# Mutating a helical minibinder against ATP synthase subunit delta

The starting design was a 70-residue helical minibinder directed at ATP synthase subunit delta from Bacteroidota. Nothing here was measured: every structure and every effect on binding is a prediction.

Target sequence: MSSFRLASRYSKSLLELAQEHNALETVYTEVLGIHALVVASKELKLFLKSPIILPDKKLSVLKKLFDGKVSELTYKFLELLVKKGRETYLPEITAAFIEQYKALKHITTVTLTSATKLDTATVETIVSTLKKQANLATIDLNEVVDESLIGGFILQYGDKQVDASVSRSLQHLSNAVIDDSYVKKY

Starting binder: ESFFKKLKKAIKAFRKQARKVVKKLIKAAAKDDDFDEDVEEEIAEDRMKAIKEGMKAIKKVLKEEKKKRQ

Folding the sequences together gives this model.
């Protein structure tokens, strides 16, 4: 079983359990915090992935980090992962939970990359236009500045991309000159 | 004013506050050395407060959003 499928199974179990206990939103915010720690800390990731560190020590660290700081449901889930030897996949499991929560709530993550920080009105116009054209319900917008774009912007959502950057336009024009007019290439 | 924007801010602040604390805790756990446990436990307790407060701040964003919707 791939780590992706394993992570999806554990995250689905937590999601369903959180729904049954009317704790979905609380567990979501806790998983956001747990995920933030495990992706930000190389030391924690390596610690959890270690095959030679005993489960009791991994549990002790997780207890110091999270017991009394998250709901009992979320903490017991972390304990279960260690008991099942799945704590090594905590980054993937928490990531999968966040994506499954967003899918359940019809939230689309949109990344807007621009050469410079765009003003709020421009961002709102781009986002509202995308929302209408792609028929999206709720947008979770990530703004990224990438100075290599020269100008324009790139929108990414799901497996789709709208590339309206100046860098791409210059590349397209250069490729057209190199292709020497209209000659097709297969 | 976006709930997701407030949530991302709280998460970003949490990551910054917690980074050193988590690193020191992991290094202490990896050492398996009992001689320095009292000193590291005192330091760890102060630093674990940052984890608790960060998780609280994330949850507070949710609580405030629920009040608005009701």
């Amino acid at each position: 079983m791939s780590s992706f499928r394993l992570a999806s199974r554990y995250s689905k179990s937590l999601l369903e359990l959180a729904q049954e206990h009317n704790a979905l939103e609380t567990v979501y915010t806790e998983v956001l915090g747990i995920h933030a720690l495990v992706v930000a800390s190389k030391e924690l990731k390596l610690f959890l992935k270690s095959p030679i560190i005993l489960p009791d020590k991994k549990l002790s660290v997780l207890k110091k980090l999270f017991d009394g700081k998250v709901s009992e449901l979320t903490y017991k889930f972390l304990e279960l992962l260690v008991k099942k030897g799945r704590e090594t996949y905590l980054p993937e499991i928490t990531a999968a939970f966040i994506e499954q929560y967003k899918a359940l709530k019809h939230i689309t993550t949109v990344t807007l990359t621009s050469a410079t920080k765009l003003d709020t009105a421009t961002v709102e116009t781009i986002v509202s236009t995308l929302k209408k054209q792609a028929n999206l319900a709720t947008i979770d917008l990530n703004e990224v500045v990438d100075e290599s774009l020269i100008g324009g912007f790139i929108l990414q959502y799901g497996d789709k991309q709208v590339d309206a950057s100046v860098s791409r336009s210059l590349q397209h024009l250069s490729n057209a000159v190199i292709d020497d007019s209209y000659v097709k290439k297969y | 004013e976006s709930f997701f924007k407030k949530l991302k801010k709280a998460i970003k602040a949490f990551r910054k506050q917690a980074r050193k604390v988590v690193k020191k805790l992991i290094k202490a756990a990896a050492k398996d050395d009992d001689f320095d446990e009292d000193v590291e436990e005192e330091i760890a307790e102060d630093r674990m407060k940052a984890i608790k407060e960060g998780m609280k701040a994330i949850k507070k964003v949710l609580k405030e959003e629920k009040k608005k919707r009701q």

The binder's first helix ran along the target. At one end, its Phe4 and Lys8 met the target strands around Ile107 and Asp140. Further along, binder Leu7, Ile11, Phe14, Val22 and Ile26 covered a largely nonpolar helical surface including target Leu32, Gly33, Leu37, Leu44 and Phe47. The binder's third helix lay alongside, reaching from target Leu65 and Lys69 to Glu25 and Thr29.

Mutations are numbered on the binder. Each variant was compared with the parent, meaning the best design up to that point.

## Lys52Ser

When Lys52Ser was introduced, predicted binding improved, and the variant became the parent. Lys52, in the third helix, had rested against target Lys69, and serine kept that contact. Removing a positive charge beside another lysine may have eased repulsion.

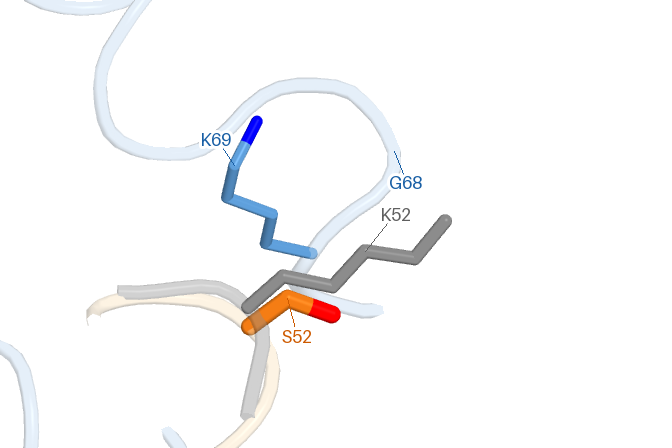
Lys52Ser beside target Gly68 and Lys69, with the old side chain in gray, the new one in orange and target residues in blue. The close-ups each come from a single predicted structure, whose polar contacts are dashed; a bond that most other predictions lack is treated as absent in the text.

## Asp32Lys + Met55Val

With Asp32Lys + Met55Val, computed affinity fell sharply, and the pair was dropped. In the parent, the loop residue Asp32 had made a backbone hydrogen bond with target Lys57, while Met55 lay against target Gly33 and Phe66. The variant could not be placed reliably on the target. Charge repulsion near Lys57 or the shorter reach of valine could have been responsible.

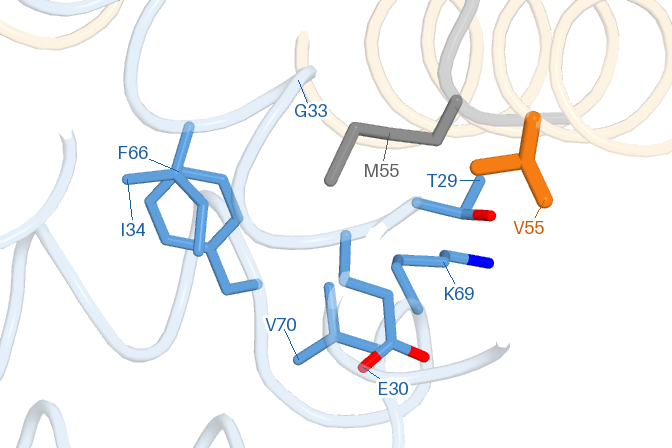
Met55Val among target Glu30, Gly33, Phe66 and Val70.

## Leu62Met

Swapping in Leu62Met gave a stronger predicted binder, which became the parent. Late in the third helix, leucine had touched target Glu25 and Thr29; methionine touched Tyr28 and Thr29. Its longer, flexible chain probably suited the aromatic surface. The gain came even though binder Lys59 lost its salt bridge with target Glu30 and binder Val22 lost contact with target Leu37.

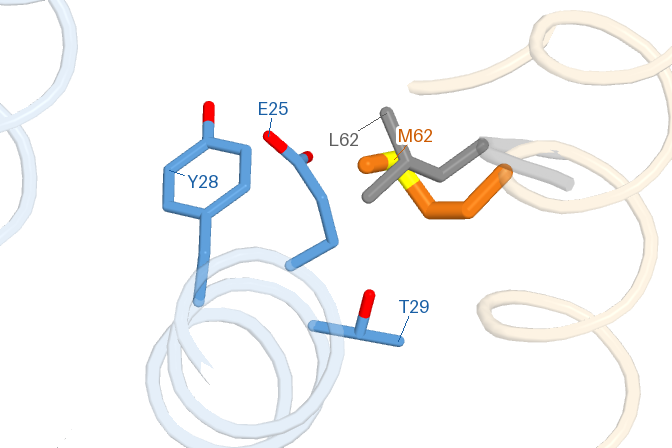
Leu62Met beside target Glu25, Tyr28 and Thr29.

## Leu7Ile

Making Leu7Ile sent predicted binding down steeply, so leucine stayed. Both side chains met target Leu32 from the first helix, and binder Ile58 gained a contact there too, so the contacts did not explain the loss. Isoleucine branches closer to the backbone, which may have fitted this spot or the helix less well.

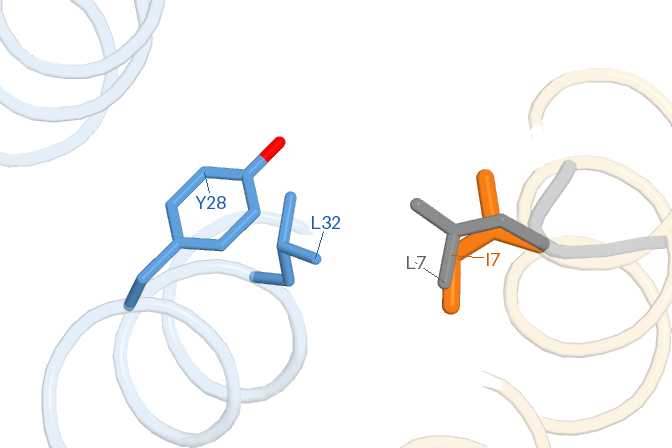
Leu7Ile near target Tyr28 and Leu32.

## Phe14Gln + Lys59Asn

Under Phe14Gln + Lys59Asn, the modelled interface became far weaker, and the parent was retained. Phe14 had covered target Gly33, Ala36 and Leu37, while Lys59 had touched target Thr29 and hydrogen-bonded to the backbone of Lys69. No dependable arrangement of the complex emerged. A polar glutamine would be a poor cover for that nonpolar patch, although its effect was not separated from that of Asn59.

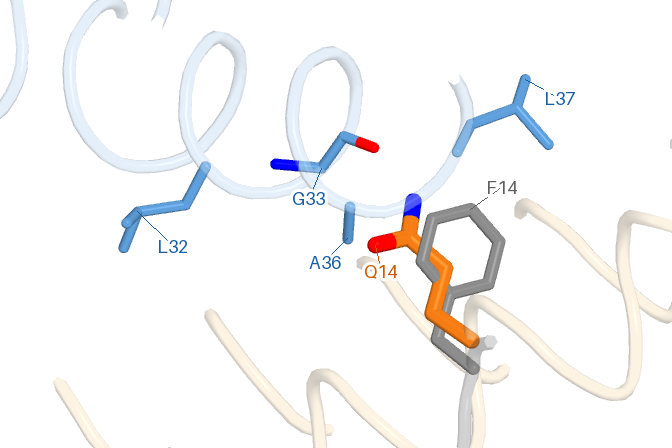
Phe14Gln over target Leu32, Gly33, Ala36 and Leu37.

## Phe4Thr

When Phe4Thr was introduced, predicted binding weakened, and the mutation was discarded. The ring had spread across target Ile107, Thr138, Ile139 and Asp140, whereas threonine reached only Asp140. Binder Lys8 also lost its hydrogen bond to target Asn142. A backbone hydrogen bond appeared between binder Asp32 and target Lys57, but apparently could not make up for the uncovered strand surface.

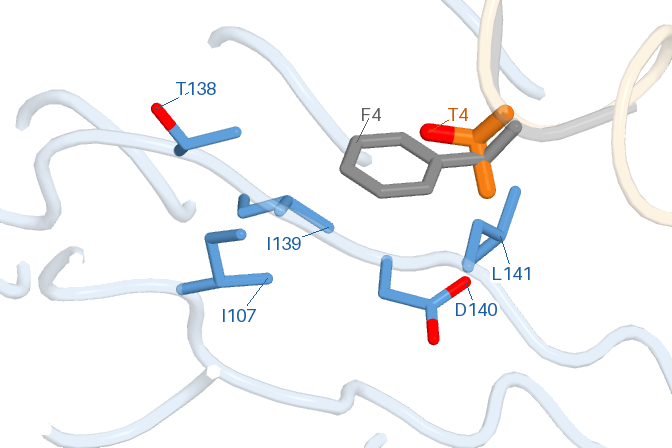
Phe4Thr against target Ile107 and the stretch from Thr138 to Leu141.

## Lys16Arg

With Lys16Arg, computed affinity held steady, and the parent stood. Neither side chain at this first-helix position engaged the target consistently, and the charge was unchanged. The backbone hydrogen bond between binder Asp32 and target Lys57 appeared again, without evident benefit.

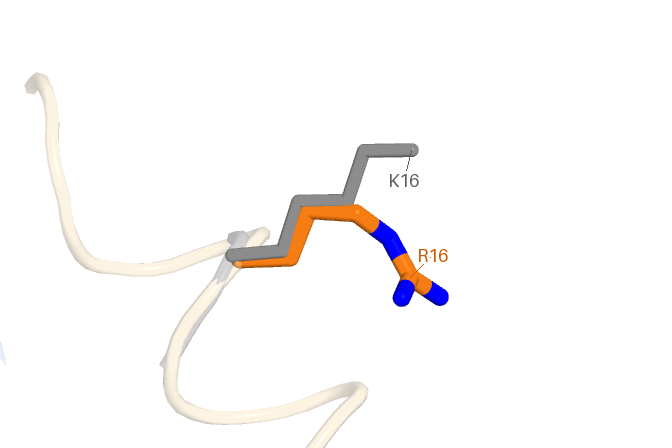
Lys16Arg, with no target residue near enough to be drawn.

## Lys23Gln

Swapping in Lys23Gln left the design predicted to bind much like the parent, and it was not kept. Lysine had leaned against target Glu43 from the first helix, and glutamine hydrogen-bonded to it. Binder Arg47 also picked up contacts with target Lys64 and Leu65. The new hydrogen bonds may have done little more than replace bonds to water.

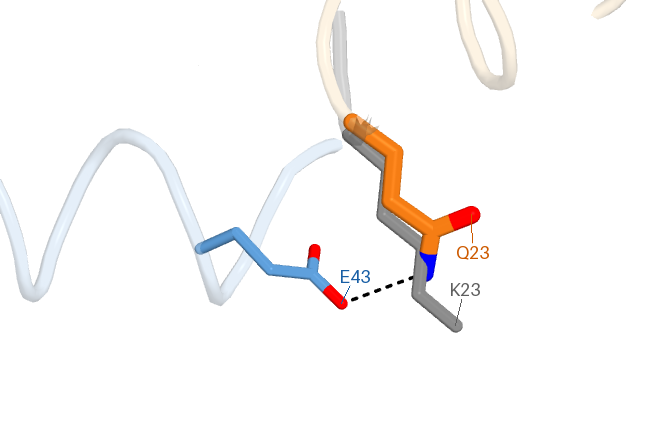
Lys23Gln beside target Glu43.

## Arg15Ala + Lys66Leu

Making Arg15Ala + Lys66Leu raised predicted binding greatly, and this variant became the parent. Arg15 had lain across target Ala36 and Ala40, while alanine touched only Ala36. At the end of the third helix, Lys66 had made no lasting contact, but leucine settled against target Glu25.

The first helix's contacts also shifted: binder Ala18 and Val22 gained target Leu37, and Val22 reached Leu65. Meanwhile, binder Phe14 lost target Leu37 and binder Met55 lost target Gly33. Removing a bulky charge from a nonpolar patch may have let the helix seat better, and leucine may have extended the interface, but neither mutation was tried alone.

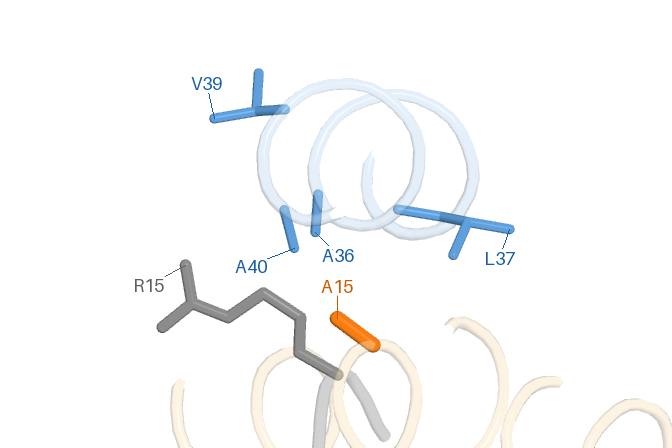
Arg15Ala facing target Ala36, Leu37, Val39 and Ala40.

## Lys8Arg

Under Lys8Arg, the modelled interface became neither stronger nor weaker, so lysine remained. Arginine preserved the salt bridge with target Asp140 and the hydrogen bond to the Leu141 backbone, but lost the one to Asn142. Either positive side chain seemed adequate at this strand.

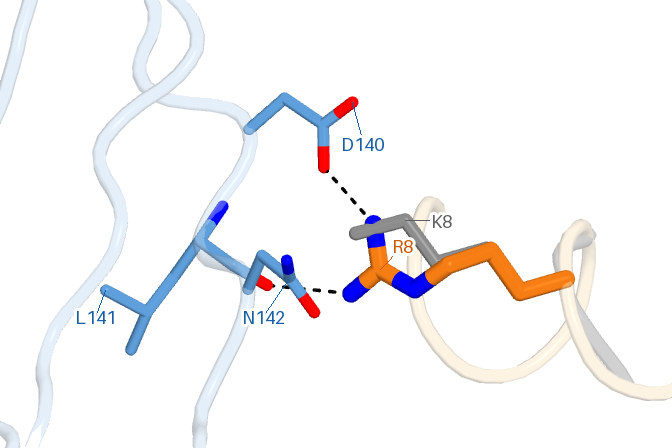
Lys8Arg beside target Asp140, Leu141 and Asn142.

## Lys8Arg + Ala29Leu

When Lys8Arg + Ala29Leu was introduced, predicted binding stayed about the same, and the parent was unchanged. Arg8 behaved as it had alone. Late in the first helix, Ala29 had touched target Lys57 and made a backbone hydrogen bond with it; leucine met target Phe47 instead. Binder Phe35 lost contact with target Val61, so the new nonpolar contact may simply have offset the losses.

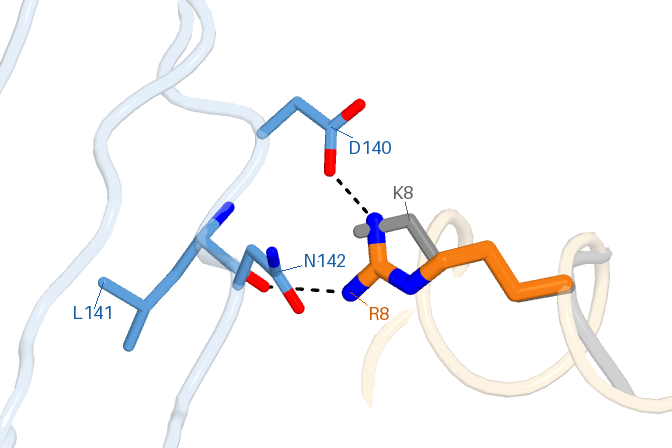
Lys8Arg, from the double mutant, near target Asp140, Leu141 and Asn142.

## Ile58Asn

With Ile58Asn, computed affinity fell, and isoleucine was retained. It had sat against target Thr29 from the third helix, whereas asparagine only grazed that residue. Binder Asp36 also lost a backbone hydrogen bond with target Lys64. Binder Ile11 and Met48 gained contacts with target Gly33 and Lys69, respectively, but the loss of nonpolar bulk at position 58 probably mattered more.

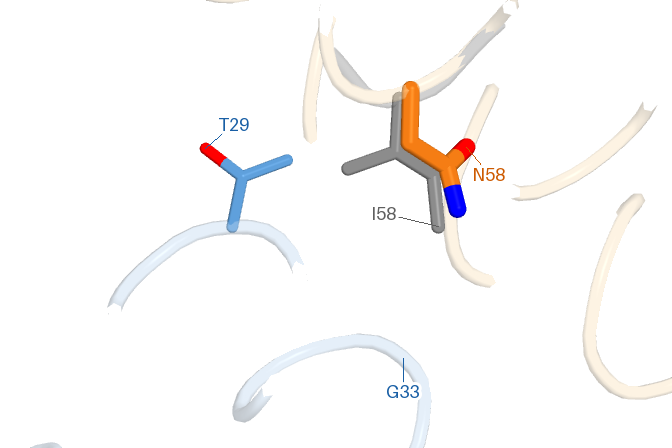
Ile58Asn near target Thr29 and Gly33.

## Lys31Met + Lys59His

Swapping in Lys31Met + Lys59His produced a predicted match for the parent, and neither was adopted. Position 31, at the end of the first helix, stayed clear of the target with either side chain. Lys59 formed a salt bridge with target Glu30 in this parent. Histidine stayed against Glu30 and hydrogen-bonded to it and to Thr29, apparently an even exchange.

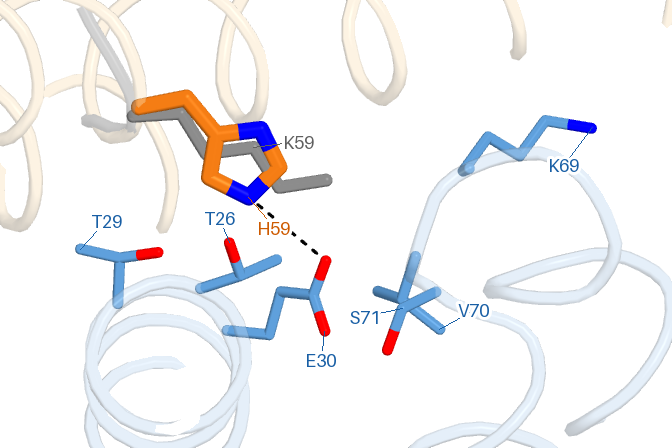
Lys59His among target Thr29, Glu30, Lys69 and Val70.

## Glu64Asp

Making Glu64Asp left predicted binding where it was, and the parent stood. Neither acid at this third-helix position held a contact with the target. Elsewhere, binder Lys5 gained a salt bridge with target Glu143 and binder Asp36 lost its backbone hydrogen bond with target Lys64, with no apparent net effect.

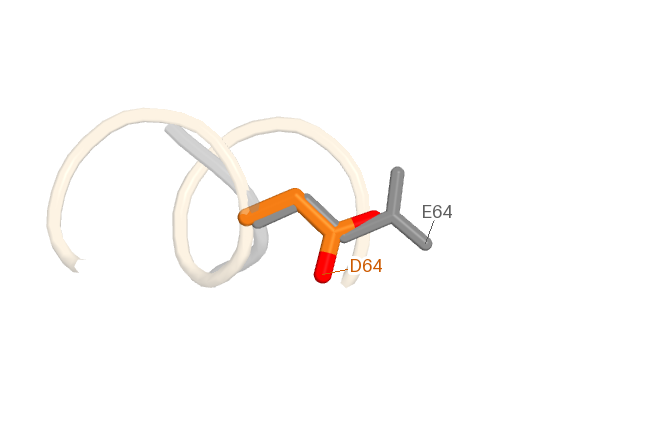
Glu64Asp, with no target residue close enough to show.

## Phe4Val + Val22Met

Under Phe4Val + Val22Met, the modelled interface became much weaker, and both were discarded. Val4 merely brushed the target stretch from Ile139 to Leu141 and no longer reached Ile107 or Thr138. Met22 kept target Leu44 and Leu65 but lost Leu37. Hydrogen bonds from binder Lys8 to target Asn142 and from binder Asp36 to target Lys64 disappeared, as did the contact of binder Met62 with target Glu25. The earlier Phe4Thr result suggested that losing the ring contributed, though the share due to Met22 remained unknown.

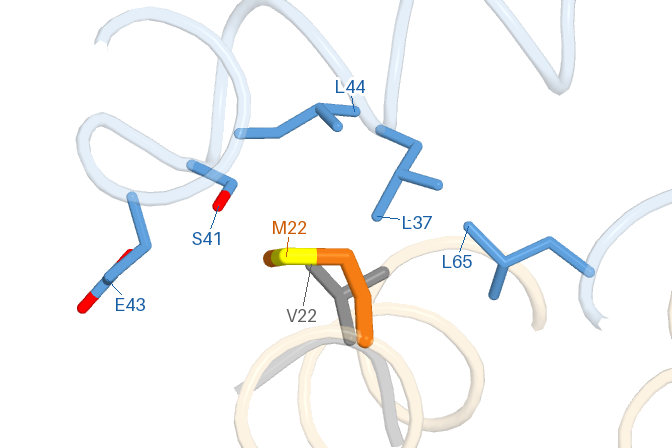
Val22Met among target Leu37, Leu44 and Leu65.

## Lys59His

When Lys59His was introduced alone, predicted binding again stayed about the same, and lysine was kept. Histidine once more traded the salt bridge with target Glu30 for hydrogen bonds to Thr29 and Glu30, while binder Lys5 paired with target Glu143. The salt bridge therefore seemed replaceable, and Lys31Met had probably been neutral in the earlier pair.

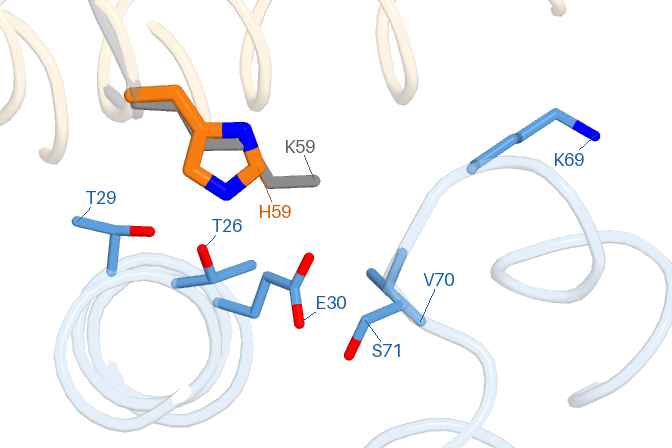
Lys59His on its own, near target Thr29, Glu30 and Lys69.

## The final design

The best design carried Arg15Ala + Lys52Ser + Leu62Met + Lys66Leu. It was predicted to bind far better than the starting design, with a confidently modelled interface.

Final binder: ESFFKKLKKAIKAFAKQARKVVKKLIKAAAKDDDFDEDVEEEIAEDRMKAISEGMKAIKKVMKEELKKRQ

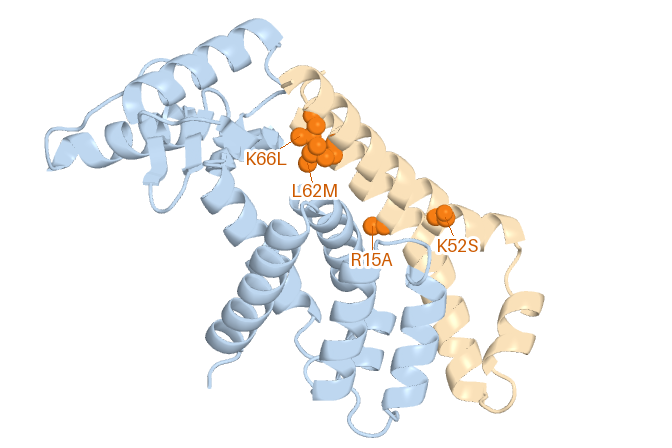
The whole final complex, with the target in pale blue, the binder in pale orange and side chains that differ from the start as orange spheres.

## What this target wants from a binder

The predictions favored well-fitted nonpolar side chains along the first and third helices. The clearest cases were the large ring of binder Phe4 over the target strands, Leu7 against target Leu32, and Ile58 and Met62 around target Thr29 and Tyr28. Binder Phe14, Val22 and Met55 also sat in the interface and looked worth keeping, although each was changed only as part of a pair. Binder Ile11, Leu25 and Ile26 added nonpolar cover but were never varied.

A small Ala15 facing target Ala36 and a nonpolar Leu66 beside target Glu25 were favored together, as was, separately, an uncharged Ser52 near target Lys69. Polar contacts allowed more freedom: lysine or arginine at binder position 8 for target Asp140, lysine or glutamine at 23 for Glu43, and lysine or histidine at 59 for Glu30. Substitutions at positions 16, 31 and 64, away from the target, made little difference.

The computed results argued against shrinking Phe4, putting isoleucine at position 7 or making position 58 polar. More tentatively, they warned against a polar residue at 14, a short one at 55, or a positive charge at 32 near target Lys57.